Side-chain substitutions in a minibinder against a Solimonas pyridoxamine 5'-phosphate oxidase domain protein

The starting design is a 72-residue minibinder that lays its strands against those of the target, with its two helices reaching neighbouring parts of the surface. The target is a Solimonas protein containing a putative pyridoxamine 5'-phosphate oxidase domain. All structures and binding effects described here are computed estimates that experiments would have to confirm.

Target sequence: MGEAAVTLSAAQAAFIEGPRSIYATSCDARFRPSLARLLGCIVADDRRQLILLAHPLQADRLLHDVEQSGVLAVVFNAPETHQTLQLKGTGRRLAAPPADAEALVQRHLDAFVAALGPRGFTPELVHAVIRGSPEPAVAIGFRPQTLFEQTPGPQAGQRIAGNAP

Starting design: MYLIEFFVINDFDDDFYVVAVSLLTGEGFEEYYIIIKPKDVSTQEAYKLAKEKFKDVFEEYGEDELDEYLNN

Structure prediction before any mutation:
Amino acid sequence: MGEAAVTLSAAQAAFIEGPRSIYATSCDARFRPSLARLLGCIVADDRRQLILLAHPLQADRLLHDVEQSGVLAVVFNAPETHQTLQLKGTGRRLAAPPADAEALVQRHLDAFVAALGPRGFTPELVHAVIRGSPEPAVAIGFRPQTLFEQTPGPQAGQRIAGNAP
Amino acid sequence: MYLIEFFVINDFDDDFYVVAVSLLTGEGFEEYYIIIKPKDVSTQEAYKLAKEKFKDVFEEYGEDELDEYLNN
């Protein structure tokens, strides 16, 4: 069980913690998907676990599905290049977010705004649209078990790490 | 001005992919997705199906960047 988890490389961790669009999906018992944009990500020191930060209202259905199924897939996308890394594994809603969760959300959004600056998005627009209402973020603990290349192109869908289920 | 994002994000128990298109504009944030079953469709084919399914979005809001990546 634990030995099936993937250890991210330092380069993969740096990509994941960079200014990326972060999207997660889970499913219910009938395999109906829920989808939500996330507000931030921390890669743990061992690079085998992530803490994901989610808006409690915008991600309400995703959080419910994660609590029920534990199934979680997360993509990290660099908007300037479309480079996309997908992680699949198990997620669990945490009882409490990290003490510095709101600072982490703010740093994520500021970095993402800076990355979108050449496209003409203003900080105010990005914060209003992506952060939304000011409810405190909630946390999902996530253990990746497989990694996939999902950058659009001929390599999309290729497994990079982890065993086939 | 807008940002369009495309990603394949889900493959649960070999039953399906979820292909999502995300659009951020000055007026808001919209998400479009399809569920593809059965799971014998490549990621490239899933992208083509998403383009066909959401043709109006891709025509209006800039499929051009993604087309460059997919045609190279």

On the binder's first strand, L3 sits among target P79, L116, R119 and F121, E5 forms a salt bridge with target R37, and F7 and I9 rest against target Y23, T25 and V75. The binder's first helix meets the target around G153 and A156, and its second lies against H82 and P152. Each design below is compared with the parent, meaning the best design up to that point.

1. Variant S22D has lower predicted target affinity than the parent. S22, on the binder's second strand, lies against target Y23 and hydrogen-bonds to it. With aspartate, no reliable bound arrangement emerges. A charged group may be costly to accommodate where a small neutral hydroxyl fits. The starting design remains the parent.

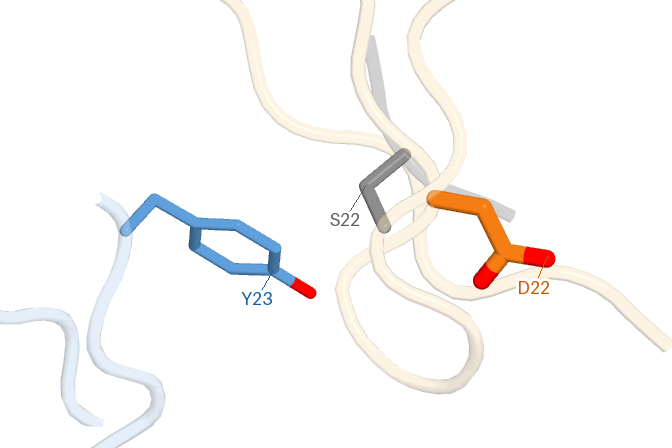
S22D beside target Y23, with the old side chain in gray, the new one in orange and target residues in blue. These views use one predicted model apiece and draw its polar contacts as dashes; the text counts only contacts that most of the models share.

2. The L49I variant is expected to bind more strongly than the parent. Neither residue, in the binder's first helix, keeps a consistent contact with the target. Elsewhere, binder D11 gains a backbone hydrogen bond to target K88 and binder F12 reaches target L72 and A73, while binder L24 and Y69 lose touch with target V129 and T81, respectively. The branched isoleucine may subtly reseat the binder, but the contacts do not establish a cause. L49I is carried forward.

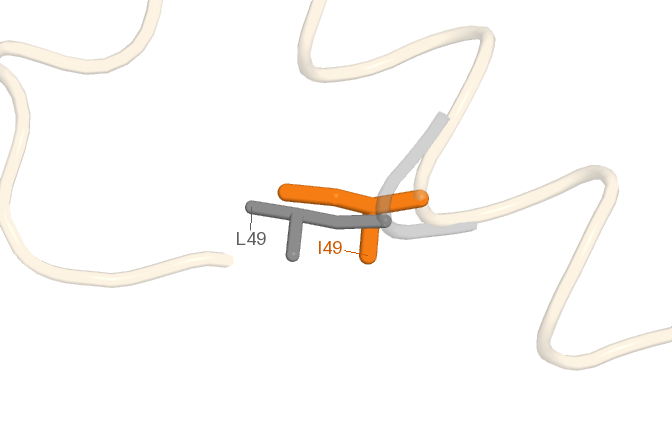
L49I, with no target residue near enough to be drawn.

3. In the Y69L variant, the binder's predicted hold on the target is stronger. In the parent, Y69 on the second helix touches only target P152. Leucine keeps that contact and adds target H82, although binder F12 moves off target T25. A compact aliphatic side chain probably fits between the histidine and proline rings better than tyrosine does. The parent becomes L49I/Y69L.

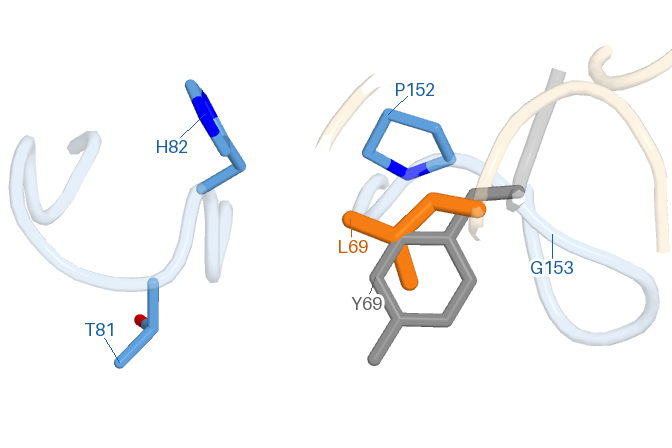
Y69L with target T81, H82, P152 and G153.

4. L3F, when compared with the parent, produces about equivalent modelled binding. Phenylalanine retains the leucine's contacts with target P79, L116, R119 and F121 and extends to F112, while binder Y2 loses a backbone hydrogen bond to target R119. This largely nonpolar pocket appears to accept a ring without rewarding it, and L3 stays.

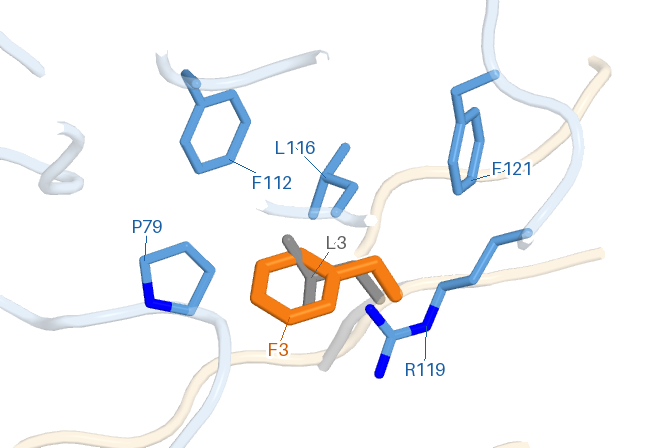
L3F among target P79, F112, L116, R119 and F121.

5. For L70R, the predicted binding outlook is strongly negative. L70, on the second helix, rests on target P152, and the arginine variant yields no dependable model of the complex. Proline offers a nonpolar surface and nothing to pair with a positive charge, which may explain the loss. L70 is retained.

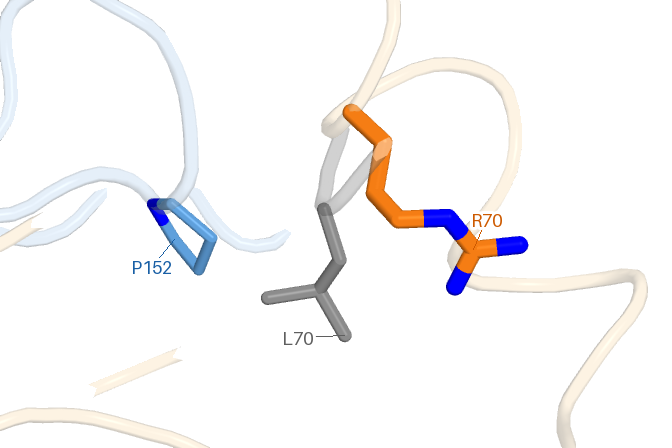
L70R next to target P152.

6. Variant L24A has lower computed affinity than the parent. Alanine at this second-strand position still touches target F121, as leucine does, but other contacts disappear: the backbone bond from binder Y2 to target R119, and the packing of binder I9 on target V75 and binder I35 on target P33. A methyl group presumably underfills this hydrophobic site and lets the sheet shift. The substitution is dropped.

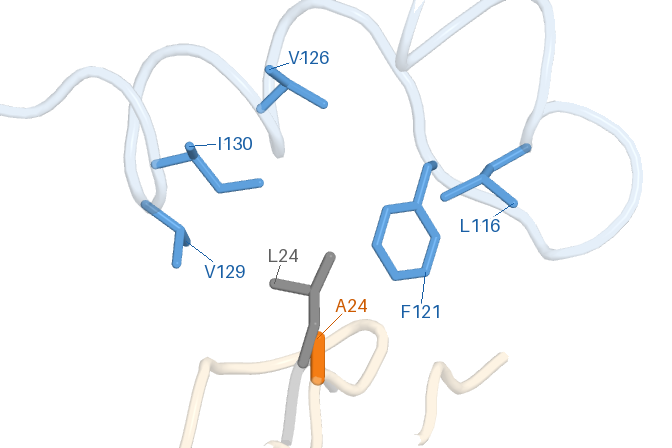
L24A facing target L116, F121, V126, V129 and I130.

7. The L69F variant is predicted to bind much more weakly than the parent. Phenylalanine touches target H82 and P152 just as leucine does, and binder F7 and F12 even gain contacts with target S21 and T25, so the contacts alone do not explain the result. Since tyrosine also trails leucine here, a rigid aromatic ring may be the wrong shape for the space. L69 stays.

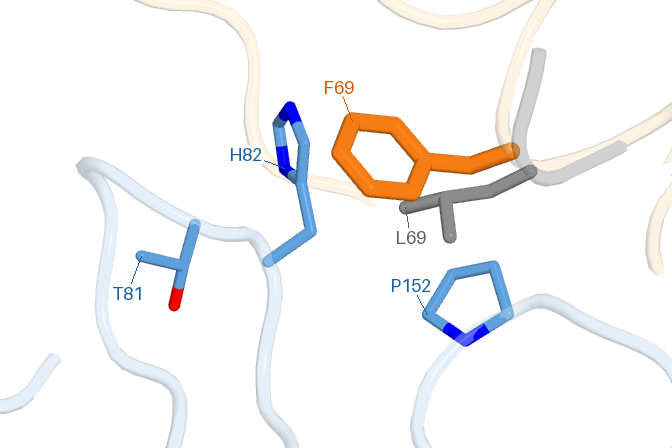
L69F with target T81, H82 and P152.

8. In the V8N variant, the binder's modelled hold on the target is far weaker. V8, in the first strand, makes a backbone hydrogen bond to target Q150, whereas the asparagine variant has no well-defined placement. Asparagine has the same backbone groups but is much less suited to a strand than valine, so it may undermine the geometry that presents them. The parent keeps V8.

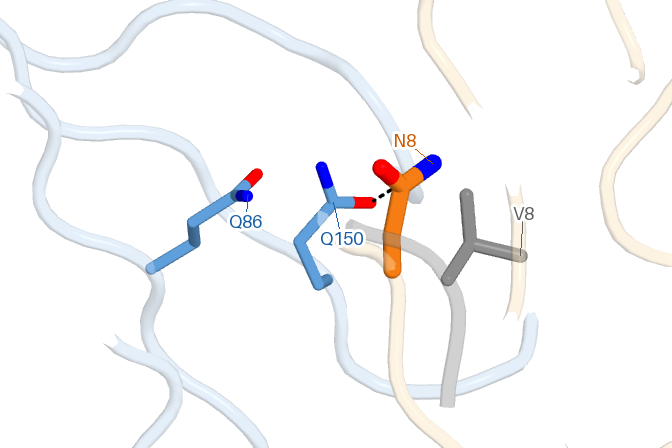
V8N near target Q86 and Q150.

9. Y47R, set against the parent, produces much looser predicted binding. Y47, on the first helix, packs against target P152 and A156 and hydrogen-bonds to the backbone of Q150. With arginine, the complex cannot be modelled with confidence. Arginine can donate hydrogen bonds, but it probably cannot replace a flat ring that covers nonpolar surface while positioning a hydroxyl. Y47 is retained.

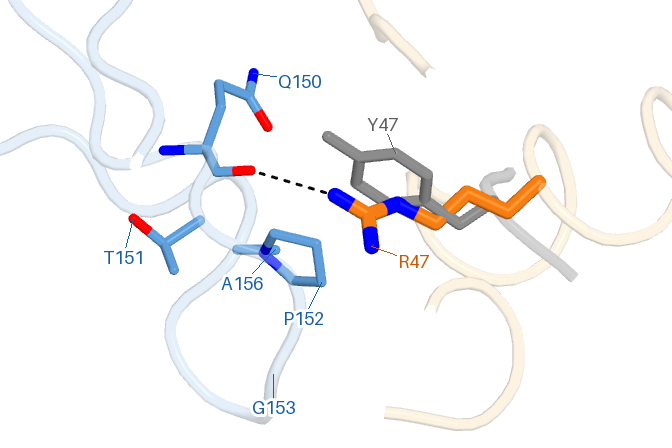
Y47R alongside target Q150, T151, P152, G153 and A156.

10. For L24M, the computed binding outlook is roughly neutral. Methionine keeps the leucine's contact with target F121 and reaches V126, and binder F12 regains target T25. Unlike alanine, it preserves hydrophobic bulk, which seems sufficient here, and the extra reach brings no clear benefit. The parent is unchanged.

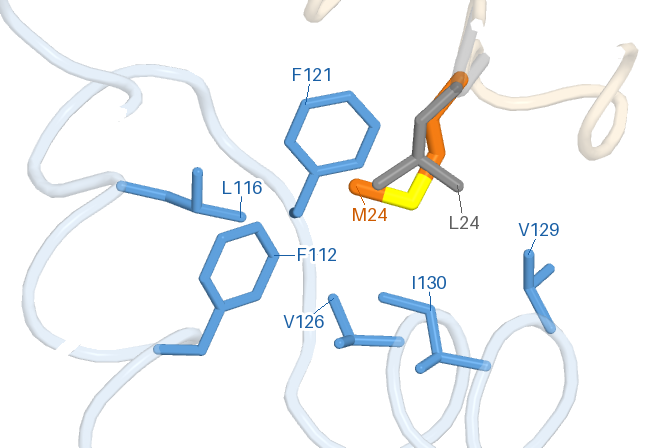
L24M facing target F112, L116, F121, V126, V129 and I130.

11. Variant Q44T has predicted affinity similar to the parent's. Q44, in the first helix, hydrogen-bonds to the backbone of target G153 and packs against that residue. Threonine gives up the packing but keeps the bond, suggesting that a shorter polar side chain can do the same job. Q44 stays.

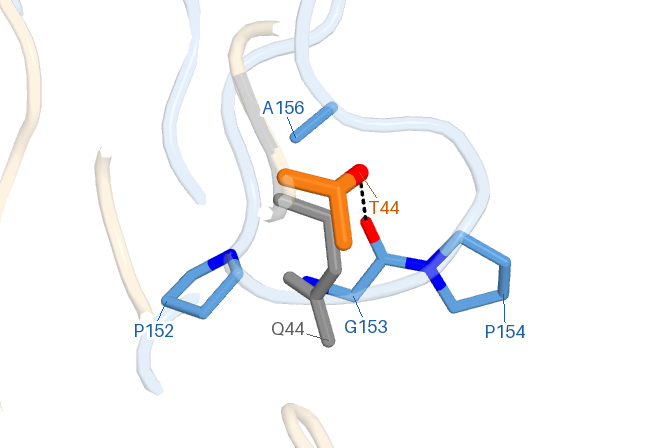
Q44T beside target P152, G153, P154 and A156.

12. The D11R variant is expected to bind on par with the parent. D11, in the loop after the first strand, forms a backbone hydrogen bond with target K88, whereas arginine only grazes that lysine. Reversing a charge beside a lysine might seem costly, but the parent's contact runs through the backbone, and the side-chain charge apparently matters little. The substitution is not adopted.

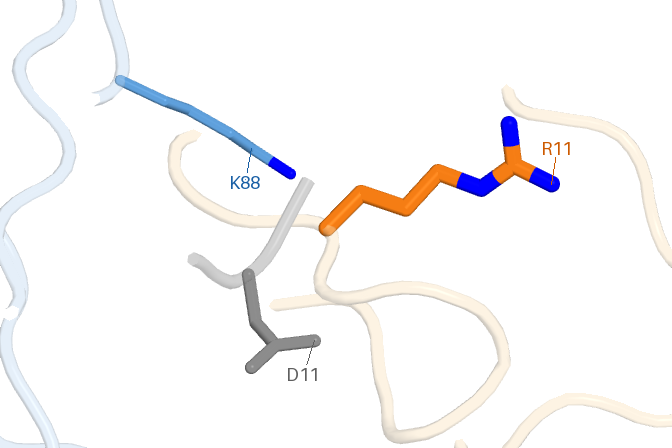
D11R near target K88.

13. In the L3D variant, the binder's computed hold on the target is much weaker. Leucine sits among target P79, L116, R119 and F121, and aspartate leaves the binder without a credible docked position. Although R119 could in principle pair with a carboxylate, burying that charge among nonpolar residues probably costs more. With phenylalanine tolerated, the requirement here appears to be hydrophobicity. L3 is retained.

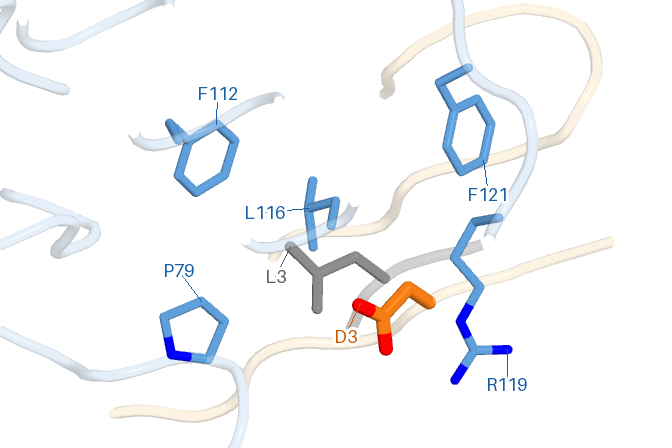
L3D among target P79, F112, L116, R119 and F121.

14. S22D, now made in the L49I/Y69L parent, produces looser predicted binding. This time the complex is well enough defined to show aspartate keeping the serine's hydrogen bond to target Y23 and adding a salt bridge to R37. The new pair may not repay the cost of stripping water from a carboxylate, particularly as binder E5 engages R37 in the starting design. Serine is favored in both backgrounds and stays.

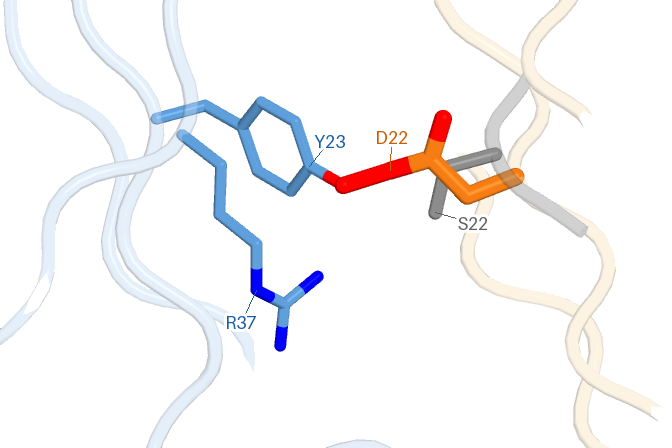
S22D with target Y23 and R37.

15. For L24I, the modelled binding outlook is about neutral. Isoleucine adds target F112 and I130 to the leucine's contact with F121, and binder F12 again picks up target T25. As with methionine, touching more residues gives no clear advantage, probably because leucine already fills the site adequately. The parent keeps L24.

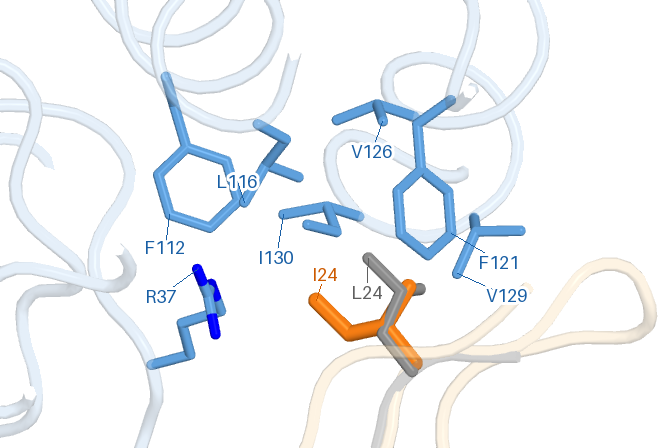
L24I near target R37, F112, L116, F121, V126, V129 and I130.

16. Variant L66I has higher predicted affinity than the parent. Both side chains pack against target H82 from the binder's second helix, so the contacts do not account for the gain. Branching closer to the backbone may give a snugger fit against the histidine ring. L66I is carried forward.

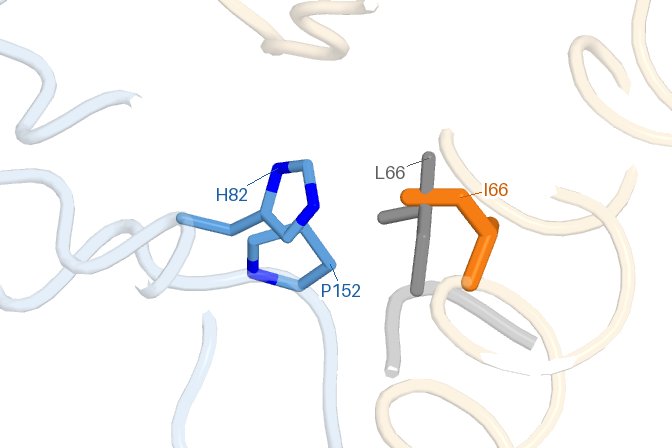
L66I with target H82 and P152.

The best design overall is L49I/L66I/Y69L. It is predicted to bind far better than the starting design, and its interface is modelled with confidence.

Final design: MYLIEFFVINDFDDDFYVVAVSLLTGEGFEEYYIIIKPKDVSTQEAYKIAKEKFKDVFEEYGEDEIDELLNN

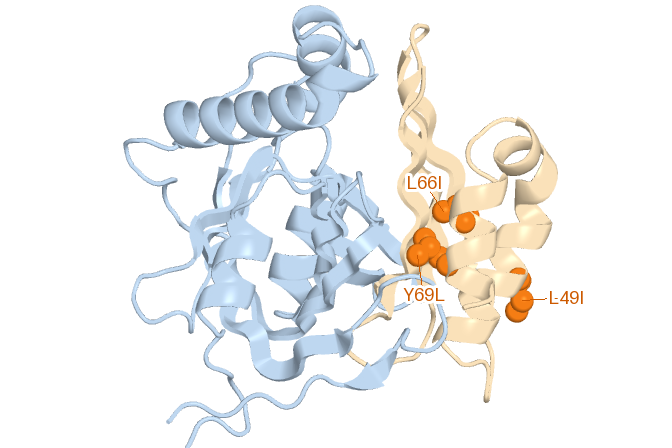
The final complex, with the target in pale blue, the binder in pale orange and the side chains that differ from the start as orange spheres.

The predictions favor a binder that presents well-shaped nonpolar side chains on a stable sheet. Binder position 3 needs a large hydrophobe, leucine or phenylalanine, for the pocket around target L116 and F121, and position 24 is served equally by leucine, methionine or isoleucine. The first strand also ties into the target through backbone hydrogen bonds to Q150 and Q86, with valine preferred to asparagine at position 8. Its E5, F7 and I9 keep contacts in the final model but are untested.

On the binder's helices, the predictions favor Y47 against the target's Q150 to A156 stretch, and aliphatic I66, L69 and L70 across target H82 and P152. Isoleucine is also preferred at position 49, away from direct contact, while positions 11 and 44 tolerate the polar replacements tried. The changes to avoid are aspartate at 3 or 22, arginine at 47 or 70, alanine at 24 and an aromatic ring at 69. An added contact, even a salt bridge, does not by itself signal better predicted binding.